Tuning a nanobody against a halobacterial endonuclease domain

The target is a PD(D/E)XK endonuclease domain-containing protein from Halobacteria: MGESHPKAQGQKSEAAVLHELVQRNLTVLEPFGDNERYDFVVEIDDSFQRFQVNTGRLENGRVQFETRSSGTLTRKVKKEGYEGDADYFAVYSPDLEETYVVSVAEAPETTMGLRVEETEKSSPNINWAEDYHIDTWREEVA

The starting binder is a nanobody: QVQLVESGGGLVQPGRSLRLSCAASGYTIIGNKMAWYRQAPGKQRELVASISSVGRADYADSVKGRFTISRDNGKNTVYLQMNSLKPEDTAVYYCNVMNSGYWGQGTQVTVSS

Residues are numbered sequentially along each chain, not by an antibody scheme. Every structure and binding outcome here is computed, with nothing measured at the bench.

The site on the target combines a loop from Lys121 to Trp128, the strand residue Ser103, and helical patches bearing Ala105, Glu106, Glu130, Asp131 and Glu140. The nanobody meets it with all three CDR loops and some framework. Mutations are always in the binder, and each variant is built on and compared with the current lead, initially the starting sequence.

Q: Binder Ile30 in CDR1 grazes target Glu140, and Val54 in CDR2 rests on target Asp131 and Thr136. Could you tell me whether p.Ile30Arg + p.Val54Pro improves predicted affinity?

A: Yes, predicted affinity improves, making this the current lead. Arg30 settles against Glu140, and Pro54 keeps valine's contacts. A positive charge may suit this acidic patch, and proline may steady the loop.

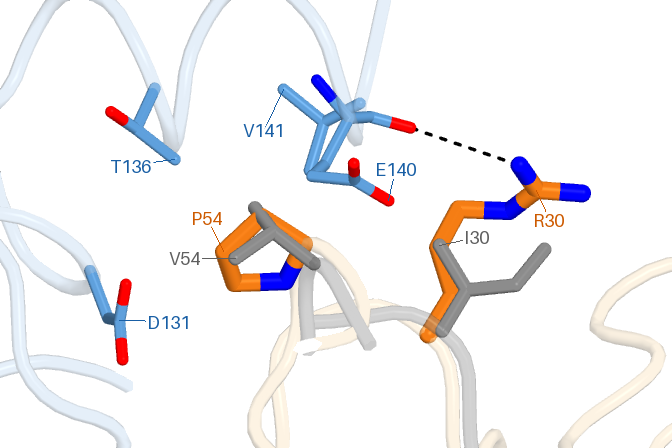
Mutations p.Ile30Arg + p.Val54Pro by target Asp131, Thr136 and Glu140, with old side chains gray, new ones orange and target residues blue. The close-ups each come from a single predicted structure, whose polar contacts are dashed; the text follows the consensus of the predictions, so the two can differ.

Q: In CDR2, Ser52 hydrogen-bonds to target Asp131, while Arg56 lies against target Trp128 and forms salt bridges with Glu130 and Asp131. Does p.Ser52Val + p.Arg56Ala lose predicted affinity?

A: Yes, predicted affinity falls sharply, and the complex cannot be modelled reliably. Neither new side chain can donate a hydrogen bond, which probably leaves those carboxylates without partners.

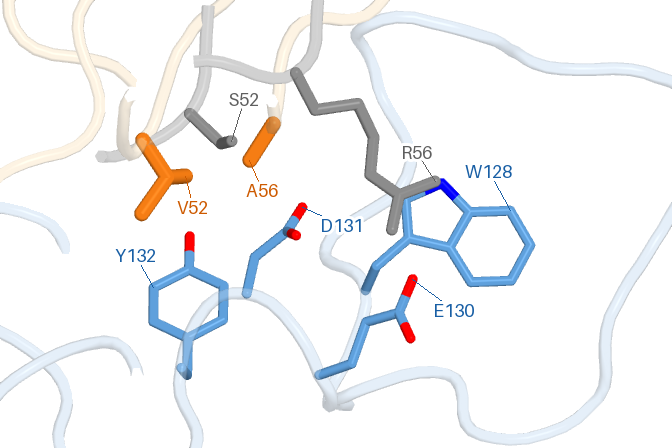
Mutations p.Ser52Val + p.Arg56Ala near target Trp128, Glu130 and Asp131.

Q: Lys33 in CDR1 hydrogen-bonds to target Asn127 and the backbone of Pro124 and Ile126, while its own backbone bonds to target Glu106. Ser50 in CDR2 also bonds to the Pro124 backbone. How does p.Lys33Asn + p.Ser50Trp look for predicted binding?

A: Very poor; predicted binding deteriorates badly, with no trustworthy placement. Asparagine likely lacks lysine's reach, and tryptophan may crowd the target loop.

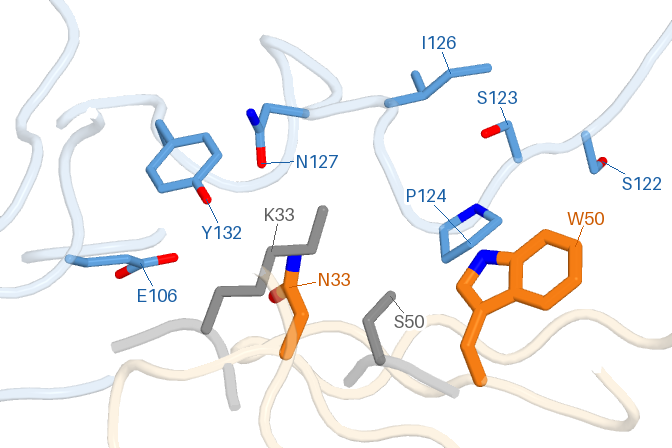
Mutations p.Lys33Asn + p.Ser50Trp near target Pro124, Ile126 and Asn127.

Q: Tyr27 in CDR1 bonds to target Ser103 and leans on Ala105. In CDR2, Arg56 holds its salt bridges, while Ser53 and Tyr59 skim target Glu140 and Pro124, respectively. Does p.Tyr27Glu + p.Ser53Thr + p.Arg56Val + p.Tyr59Val improve predicted affinity?

A: No, predicted affinity drops steeply and the docking becomes uncertain. Removing arginine and adding glutamate plausibly hurts beside an acidic surface, though no single mutation can be blamed.

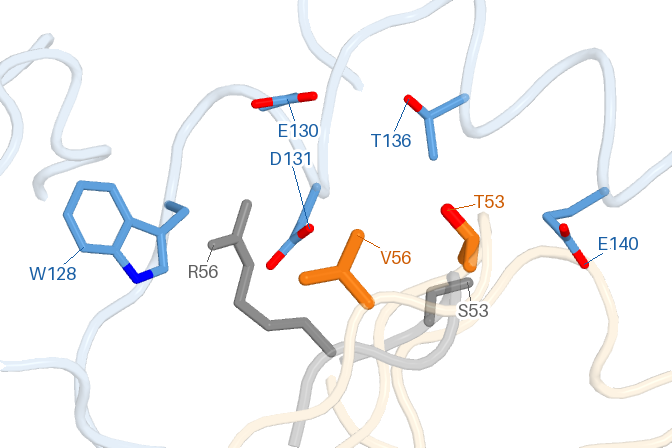
Mutations p.Ser53Thr + p.Arg56Val near target Glu130, Asp131 and Glu140.

Q: Binder Lys33 bonds into the target loop, where Asp58 in CDR2 bonds to target Ser122 and sits against Ser123 and Pro124. Does p.Lys33His + p.Asp58Trp lose predicted affinity?

A: Yes, a great deal is lost in the prediction, and no convincing complex emerges. Histidine is shorter than lysine and mostly neutral, and tryptophan probably cannot reproduce aspartate's bond.

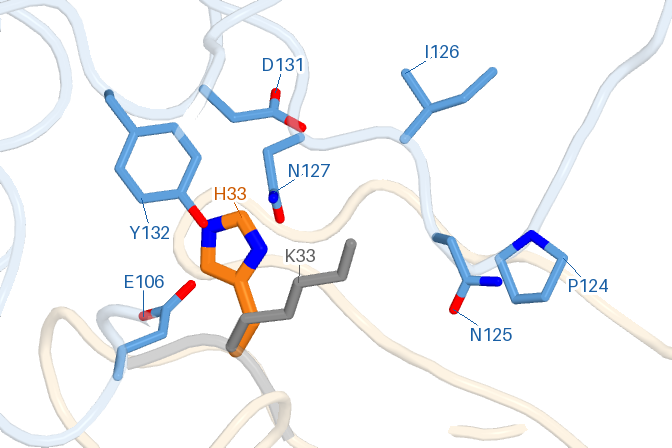
Mutation p.Lys33His near target Pro124, Ile126 and Asn127.

Q: Binder Tyr27 bonds to target Ser103, and Gly31 brushes target Ser103 and Glu106. In CDR3, Val97 and Ser100 graze target Ala105. How does p.Tyr27Arg + p.Gly31Arg + p.Val97Tyr + p.Ser100Leu look for predicted binding?

A: Poor; predicted binding is far weaker. Arg31 gains a salt bridge to target Asp45 and Leu100 meets Ala105, but Tyr97 finds no lasting partner. Both Arg27 and binder Asn32 lack the former bonds to Ser103, and binder Arg30 leaves Glu140. The added bulk may dislodge CDR1.

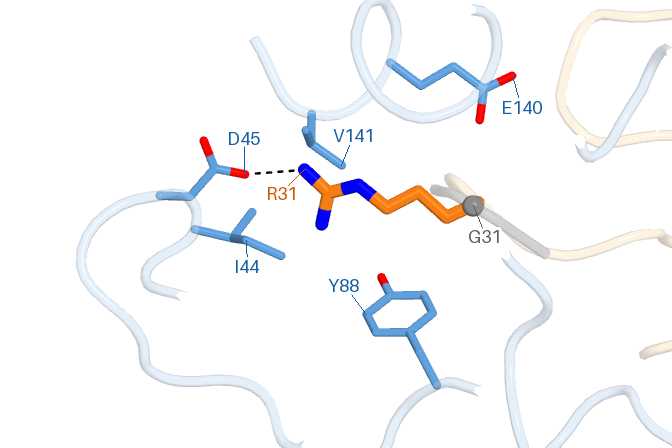
Mutation p.Gly31Arg near target Asp45, Tyr88 and Val141.

Q: Asn32 in CDR1 hydrogen-bonds to target Ser103, while Gly101 in CDR3 has no regular partner. Would you expect p.Asn32Leu + p.Gly101Asn to improve affinity?

A: Yes, predicted affinity improves, and this becomes the current lead. Leu32 gives up the bond and only skims target Ser103, Ala105 and Glu106, while Asn101 stays unengaged. The contacts don't explain the gain.

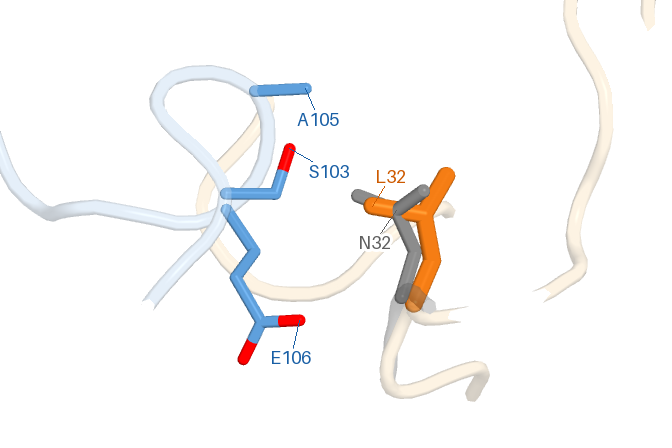
Mutation p.Asn32Leu near target Ser103, Ala105 and Glu106.

Q: Binder Ser53 grazes target Glu140, and Pro54 rests on target Asp131 and Thr136. In CDR3, Met98 brushes target Ala105, Glu106, Pro124 and Asn125, while Asn101 is free. Does p.Ser53Arg + p.Pro54Val + p.Met98Glu + p.Asn101Glu lose predicted affinity?

A: Yes, predicted affinity plunges, leaving no dependable binding mode. Glu98 could repel target Glu106, and the CDR2 changes may add to the cost.

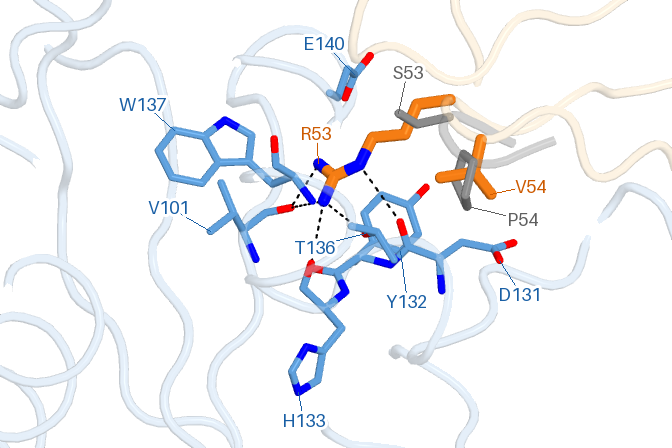
Mutations p.Ser53Arg + p.Pro54Val near target Asp131, Thr136 and Glu140.

Q: Binder Arg30 lies against target Glu140, and Asp58 bonds to target Ser122. How does p.Arg30Tyr + p.Asp58Phe look for predicted binding?

A: Very poor; predicted binding deteriorates greatly. Tyr30 bonds to the backbone of target Trp137 and Glu140, but Phe58 covers the target loop without bonding to it. Binder Ser50 loses target Pro124 and framework Leu47 loses target Asn125, suggesting that the ring at 58 pries the loop away.

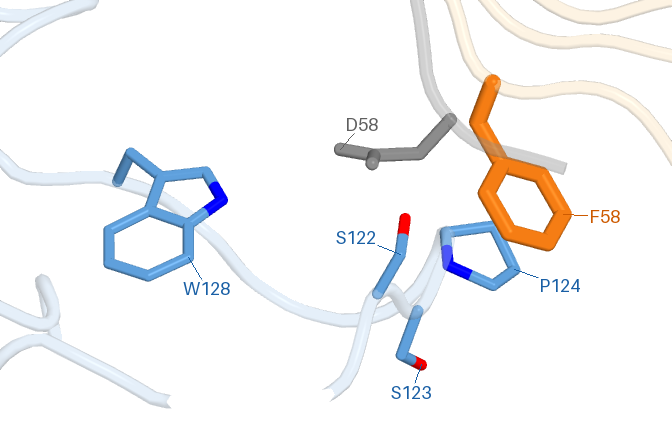
Mutation p.Asp58Phe near target Ser122, Ser123 and Pro124.

Q: Binder Arg30 contacts target Glu140, and Pro54 contacts target Asp131 and Thr136. Does restoring the starting residues, p.Arg30Ile + p.Pro54Val, improve predicted affinity?

A: No, predicted affinity drops. Ile30 still meets Glu140, but Val54 misses Thr136 and binder Arg56 fits less closely against Asp131. This agrees with the pair's earlier gain without separating their contributions.

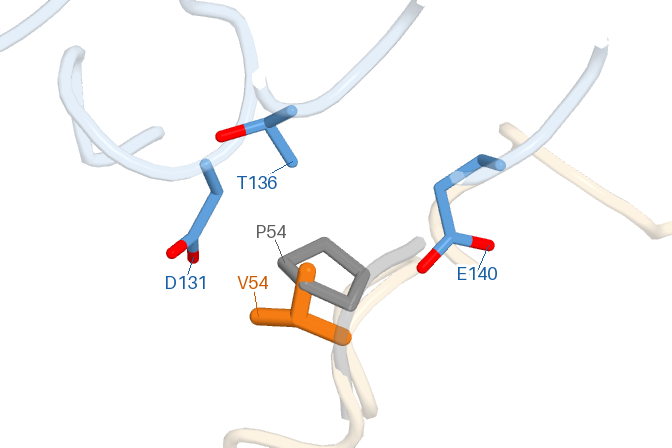
Mutation p.Pro54Val near target Asp131 and Thr136.

Q: Binder Arg30 rests on target Glu140, which Ser53 only grazes. Does p.Arg30Leu + p.Ser53Arg lose predicted affinity?

A: Yes, predicted affinity is lost. Leu30 disengages, while Arg53 forms a salt bridge with Glu140 and bonds to the backbone of target Val101, Asp131, Tyr132 and His133. The cost of burying arginine there, or of losing Arg30, may outweigh these bonds.

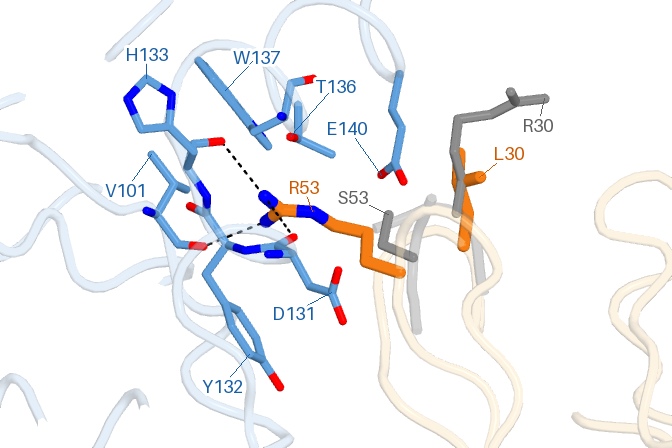
Mutations p.Arg30Leu + p.Ser53Arg near target Asp131, Tyr132 and Glu140.

Q: Binder Thr28 in CDR1 and Asn101 have no regular partners, Gly31 brushes target Glu106, and Ser50 bonds to the backbone of target Pro124. How does p.Thr28Ser + p.Gly31Thr + p.Ser50Gly + p.Asn101Asp look for predicted binding?

A: Promising: predicted binding improves, and this becomes the current lead. Thr31 bonds to target Tyr88 and nestles against it and Trp137. Binder Arg30 trades Glu140 for target Val141 and a salt bridge with Asp45, while framework Asn73 bonds to Glu140. Gly50 loses its bond, and Ser28 and Asp101 stay free. A better-seated CDR1 is the likely reason, though no mutation is isolated.

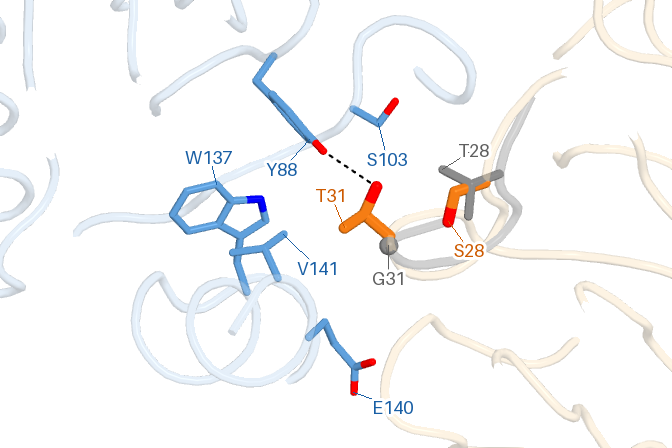
Mutations p.Thr28Ser + p.Gly31Thr near target Tyr88, Trp137 and Glu140.

Q: Binder Arg30 now pairs with target Asp45, and Leu32 skims target Ser103, Ala105 and Glu106. Could you tell me whether p.Arg30Ser + p.Leu32Ser improves predicted affinity?

A: No, predicted affinity drops. Ser32 meets Glu106, but Ser30 only grazes target Glu140, and binder Lys33 loses its bond to target Asn127. That and the missing salt bridge probably account for the decline.

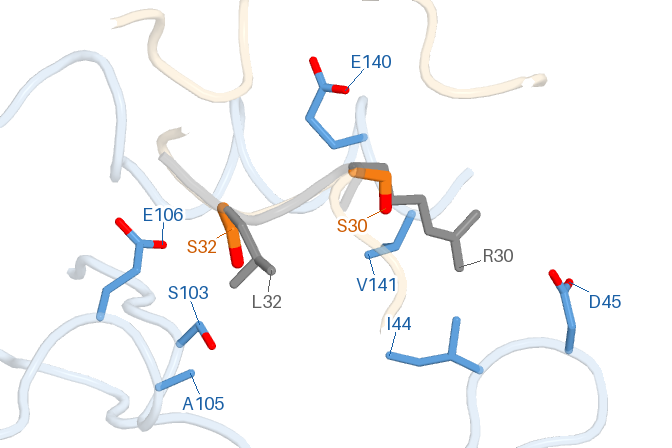
Mutations p.Arg30Ser + p.Leu32Ser near target Asp45, Glu106 and Glu140.

Q: Binder Arg30 pairs with target Asp45, Thr31 bonds to target Tyr88, Gly50 brushes target Pro124, and Asp101 is free. Does p.Arg30Ile + p.Thr31Leu + p.Gly50Ser + p.Asp101Glu lose predicted affinity?

A: Yes, predicted affinity falls. Ser50 regains its bond to Pro124 and Glu101 stays free. Leu31 touches Tyr88 without bonding, the Asp45 salt bridge disappears, and binder Asn73 releases target Glu140. Nonpolar side chains seem a poor substitute for this polar network.

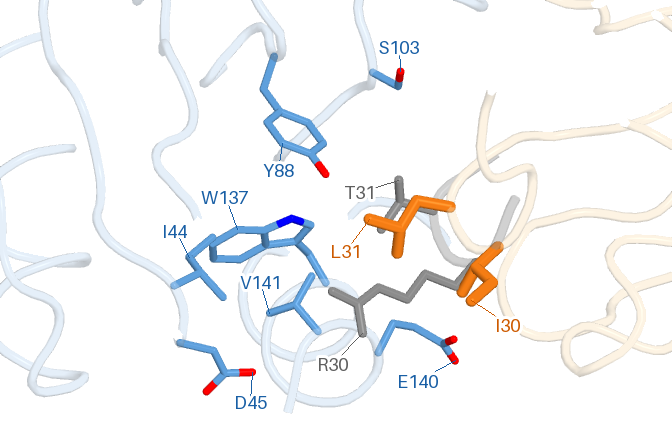
Mutations p.Arg30Ile + p.Thr31Leu near target Asp45, Tyr88 and Glu140.

Q: Binder Gly50 lies close to target Pro124, and Ser52 bonds to target Asp131. How does p.Gly50Phe + p.Ser52Pro look for predicted binding?

A: Very poor; predicted binding is much weaker, with no credible docking. Phenylalanine probably crowds the target loop, and proline removes the hydroxyl that serves Asp131.

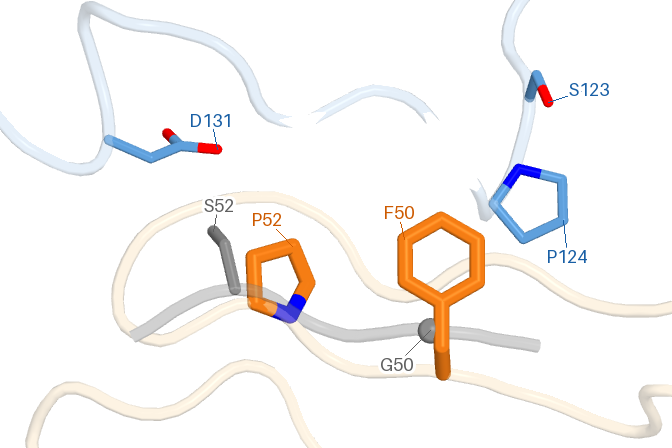
Mutations p.Gly50Phe + p.Ser52Pro near target Pro124 and Asp131.

Q: Binder Thr31 engages target Tyr88 and Trp137, and Leu32 skims target Glu106. In CDR3, Asn99 and Tyr102 bond to the backbone of target Glu106 and Lys78, respectively. Does p.Thr31Gln + p.Leu32Arg + p.Asn99Thr + p.Tyr102Asp improve predicted affinity?

A: No, predicted affinity drops sharply. Gln31 keeps the Tyr88 bond but not the snug fit, Arg32 adds little, Thr99 bonds to target Ala105 instead, and Asp102 loses Lys78. Binder Arg30 and Asn73 also lose their partners, so the damage appears widespread.

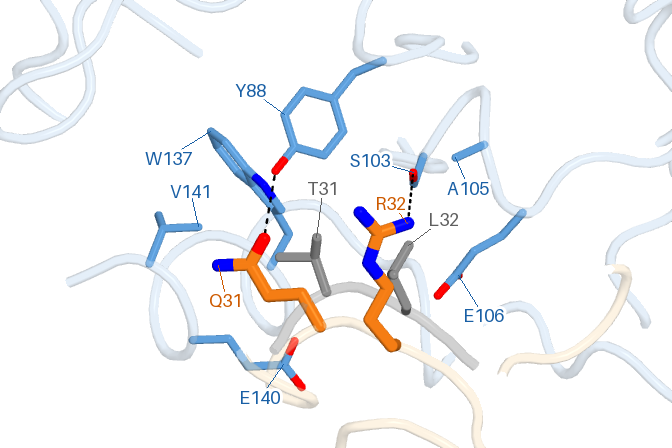
Mutations p.Thr31Gln + p.Leu32Arg near target Tyr88, Glu106 and Trp137.

Q: Binder Leu32 lightly contacts target Ser103, Ala105 and Glu106, and Ser100 grazes Ala105. Does p.Leu32Thr + p.Ser100Gly lose predicted affinity?

A: No, predicted affinity is roughly preserved, and the current lead stands. Thr32 remains a light contact and Gly100 has none. Binder Val97 gains target Ala105 while Asn99 loses target Pro108, apparently an even trade.

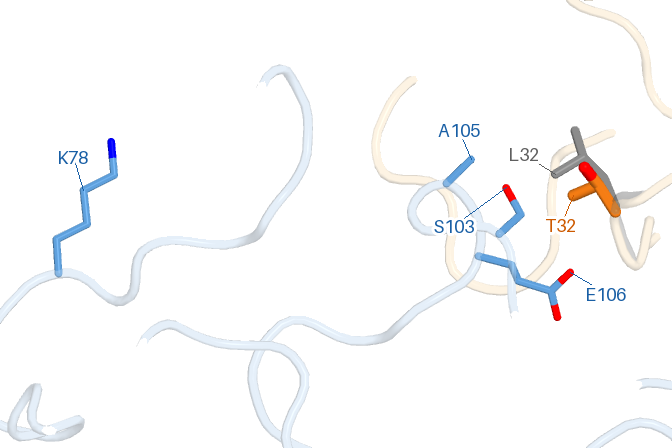
Mutation p.Leu32Thr near target Ser103, Ala105 and Glu106.

Q: Binder Lys33 bonds to target Glu106, Pro124, Ile126 and Asn127, while Tyr59 brushes Pro124. How does p.Lys33Val + p.Tyr59Thr look for predicted binding?

A: Poor; predicted binding deteriorates greatly. Val33 keeps the backbone bond to Glu106 and touches target Tyr132, but makes no bonds to the loop. Thr59 brushes Pro124 as before, so losing lysine is the likelier cause.

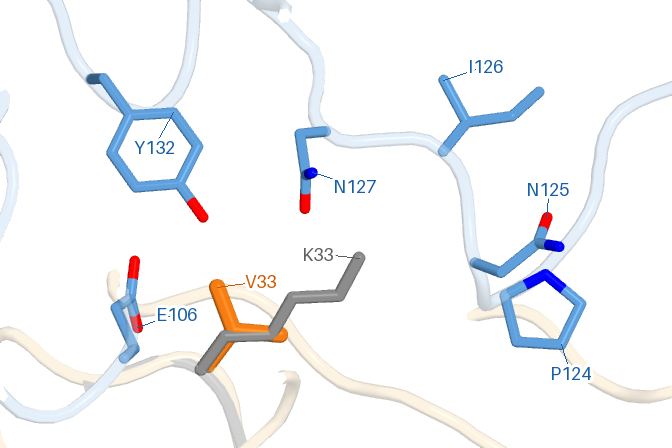
Mutation p.Lys33Val near target Glu106, Pro124, Ile126 and Asn127.

The best design overall carries p.Thr28Ser + p.Ile30Arg + p.Gly31Thr + p.Asn32Leu + p.Ser50Gly + p.Val54Pro + p.Gly101Asp. Its interface is modelled with confidence, and it is predicted to bind far better than the starting nanobody.

Its sequence is: QVQLVESGGGLVQPGRSLRLSCAASGYSIRTLKMAWYRQAPGKQRELVAGISSPGRADYADSVKGRFTISRDNGKNTVYLQMNSLKPEDTAVYYCNVMNSDYWGQGTQVTVSS

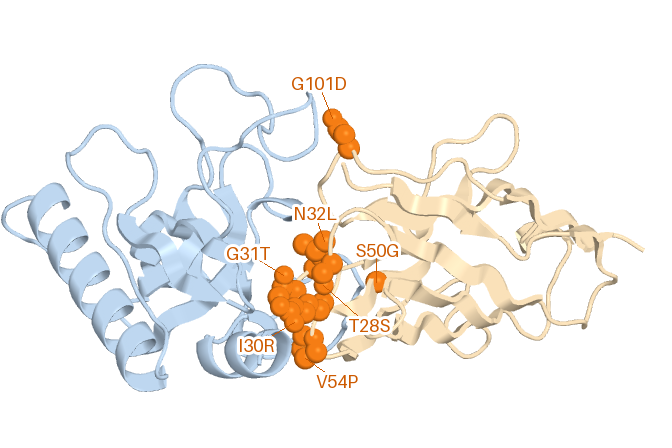
The whole final complex, with the target pale blue, the binder pale orange and side chains that differ from the start as orange spheres.

So what does this target want? Mutations always came in groups, so each preference is an inference. Along the target loop, the predictions favor a long, positive hydrogen-bond donor at binder position 33, aspartate at 58, and glycine or serine at 50. Framework Leu47 supports that loop, and Asp61 pairs with target Lys121. Facing target Glu130 and Asp131, they favor a small hydroxyl at binder position 52, proline at 54 and arginine at 56.

In CDR1, the predictions favor Arg30 reaching target Asp45 and a compact, polar Thr31 against target Tyr88 and Trp137. In CDR3, they favor keeping Asn99 and Tyr102 for their bonds to the target backbone. Binder positions 32 and 100 look more forgiving.

The predictions disfavor aromatic rings at binder positions 50 and 58, arginine at 53, and removing the positive charges at 30, 33 or 56. New contacts, even salt bridges, bring no predicted gain in the variants that disturb these anchors.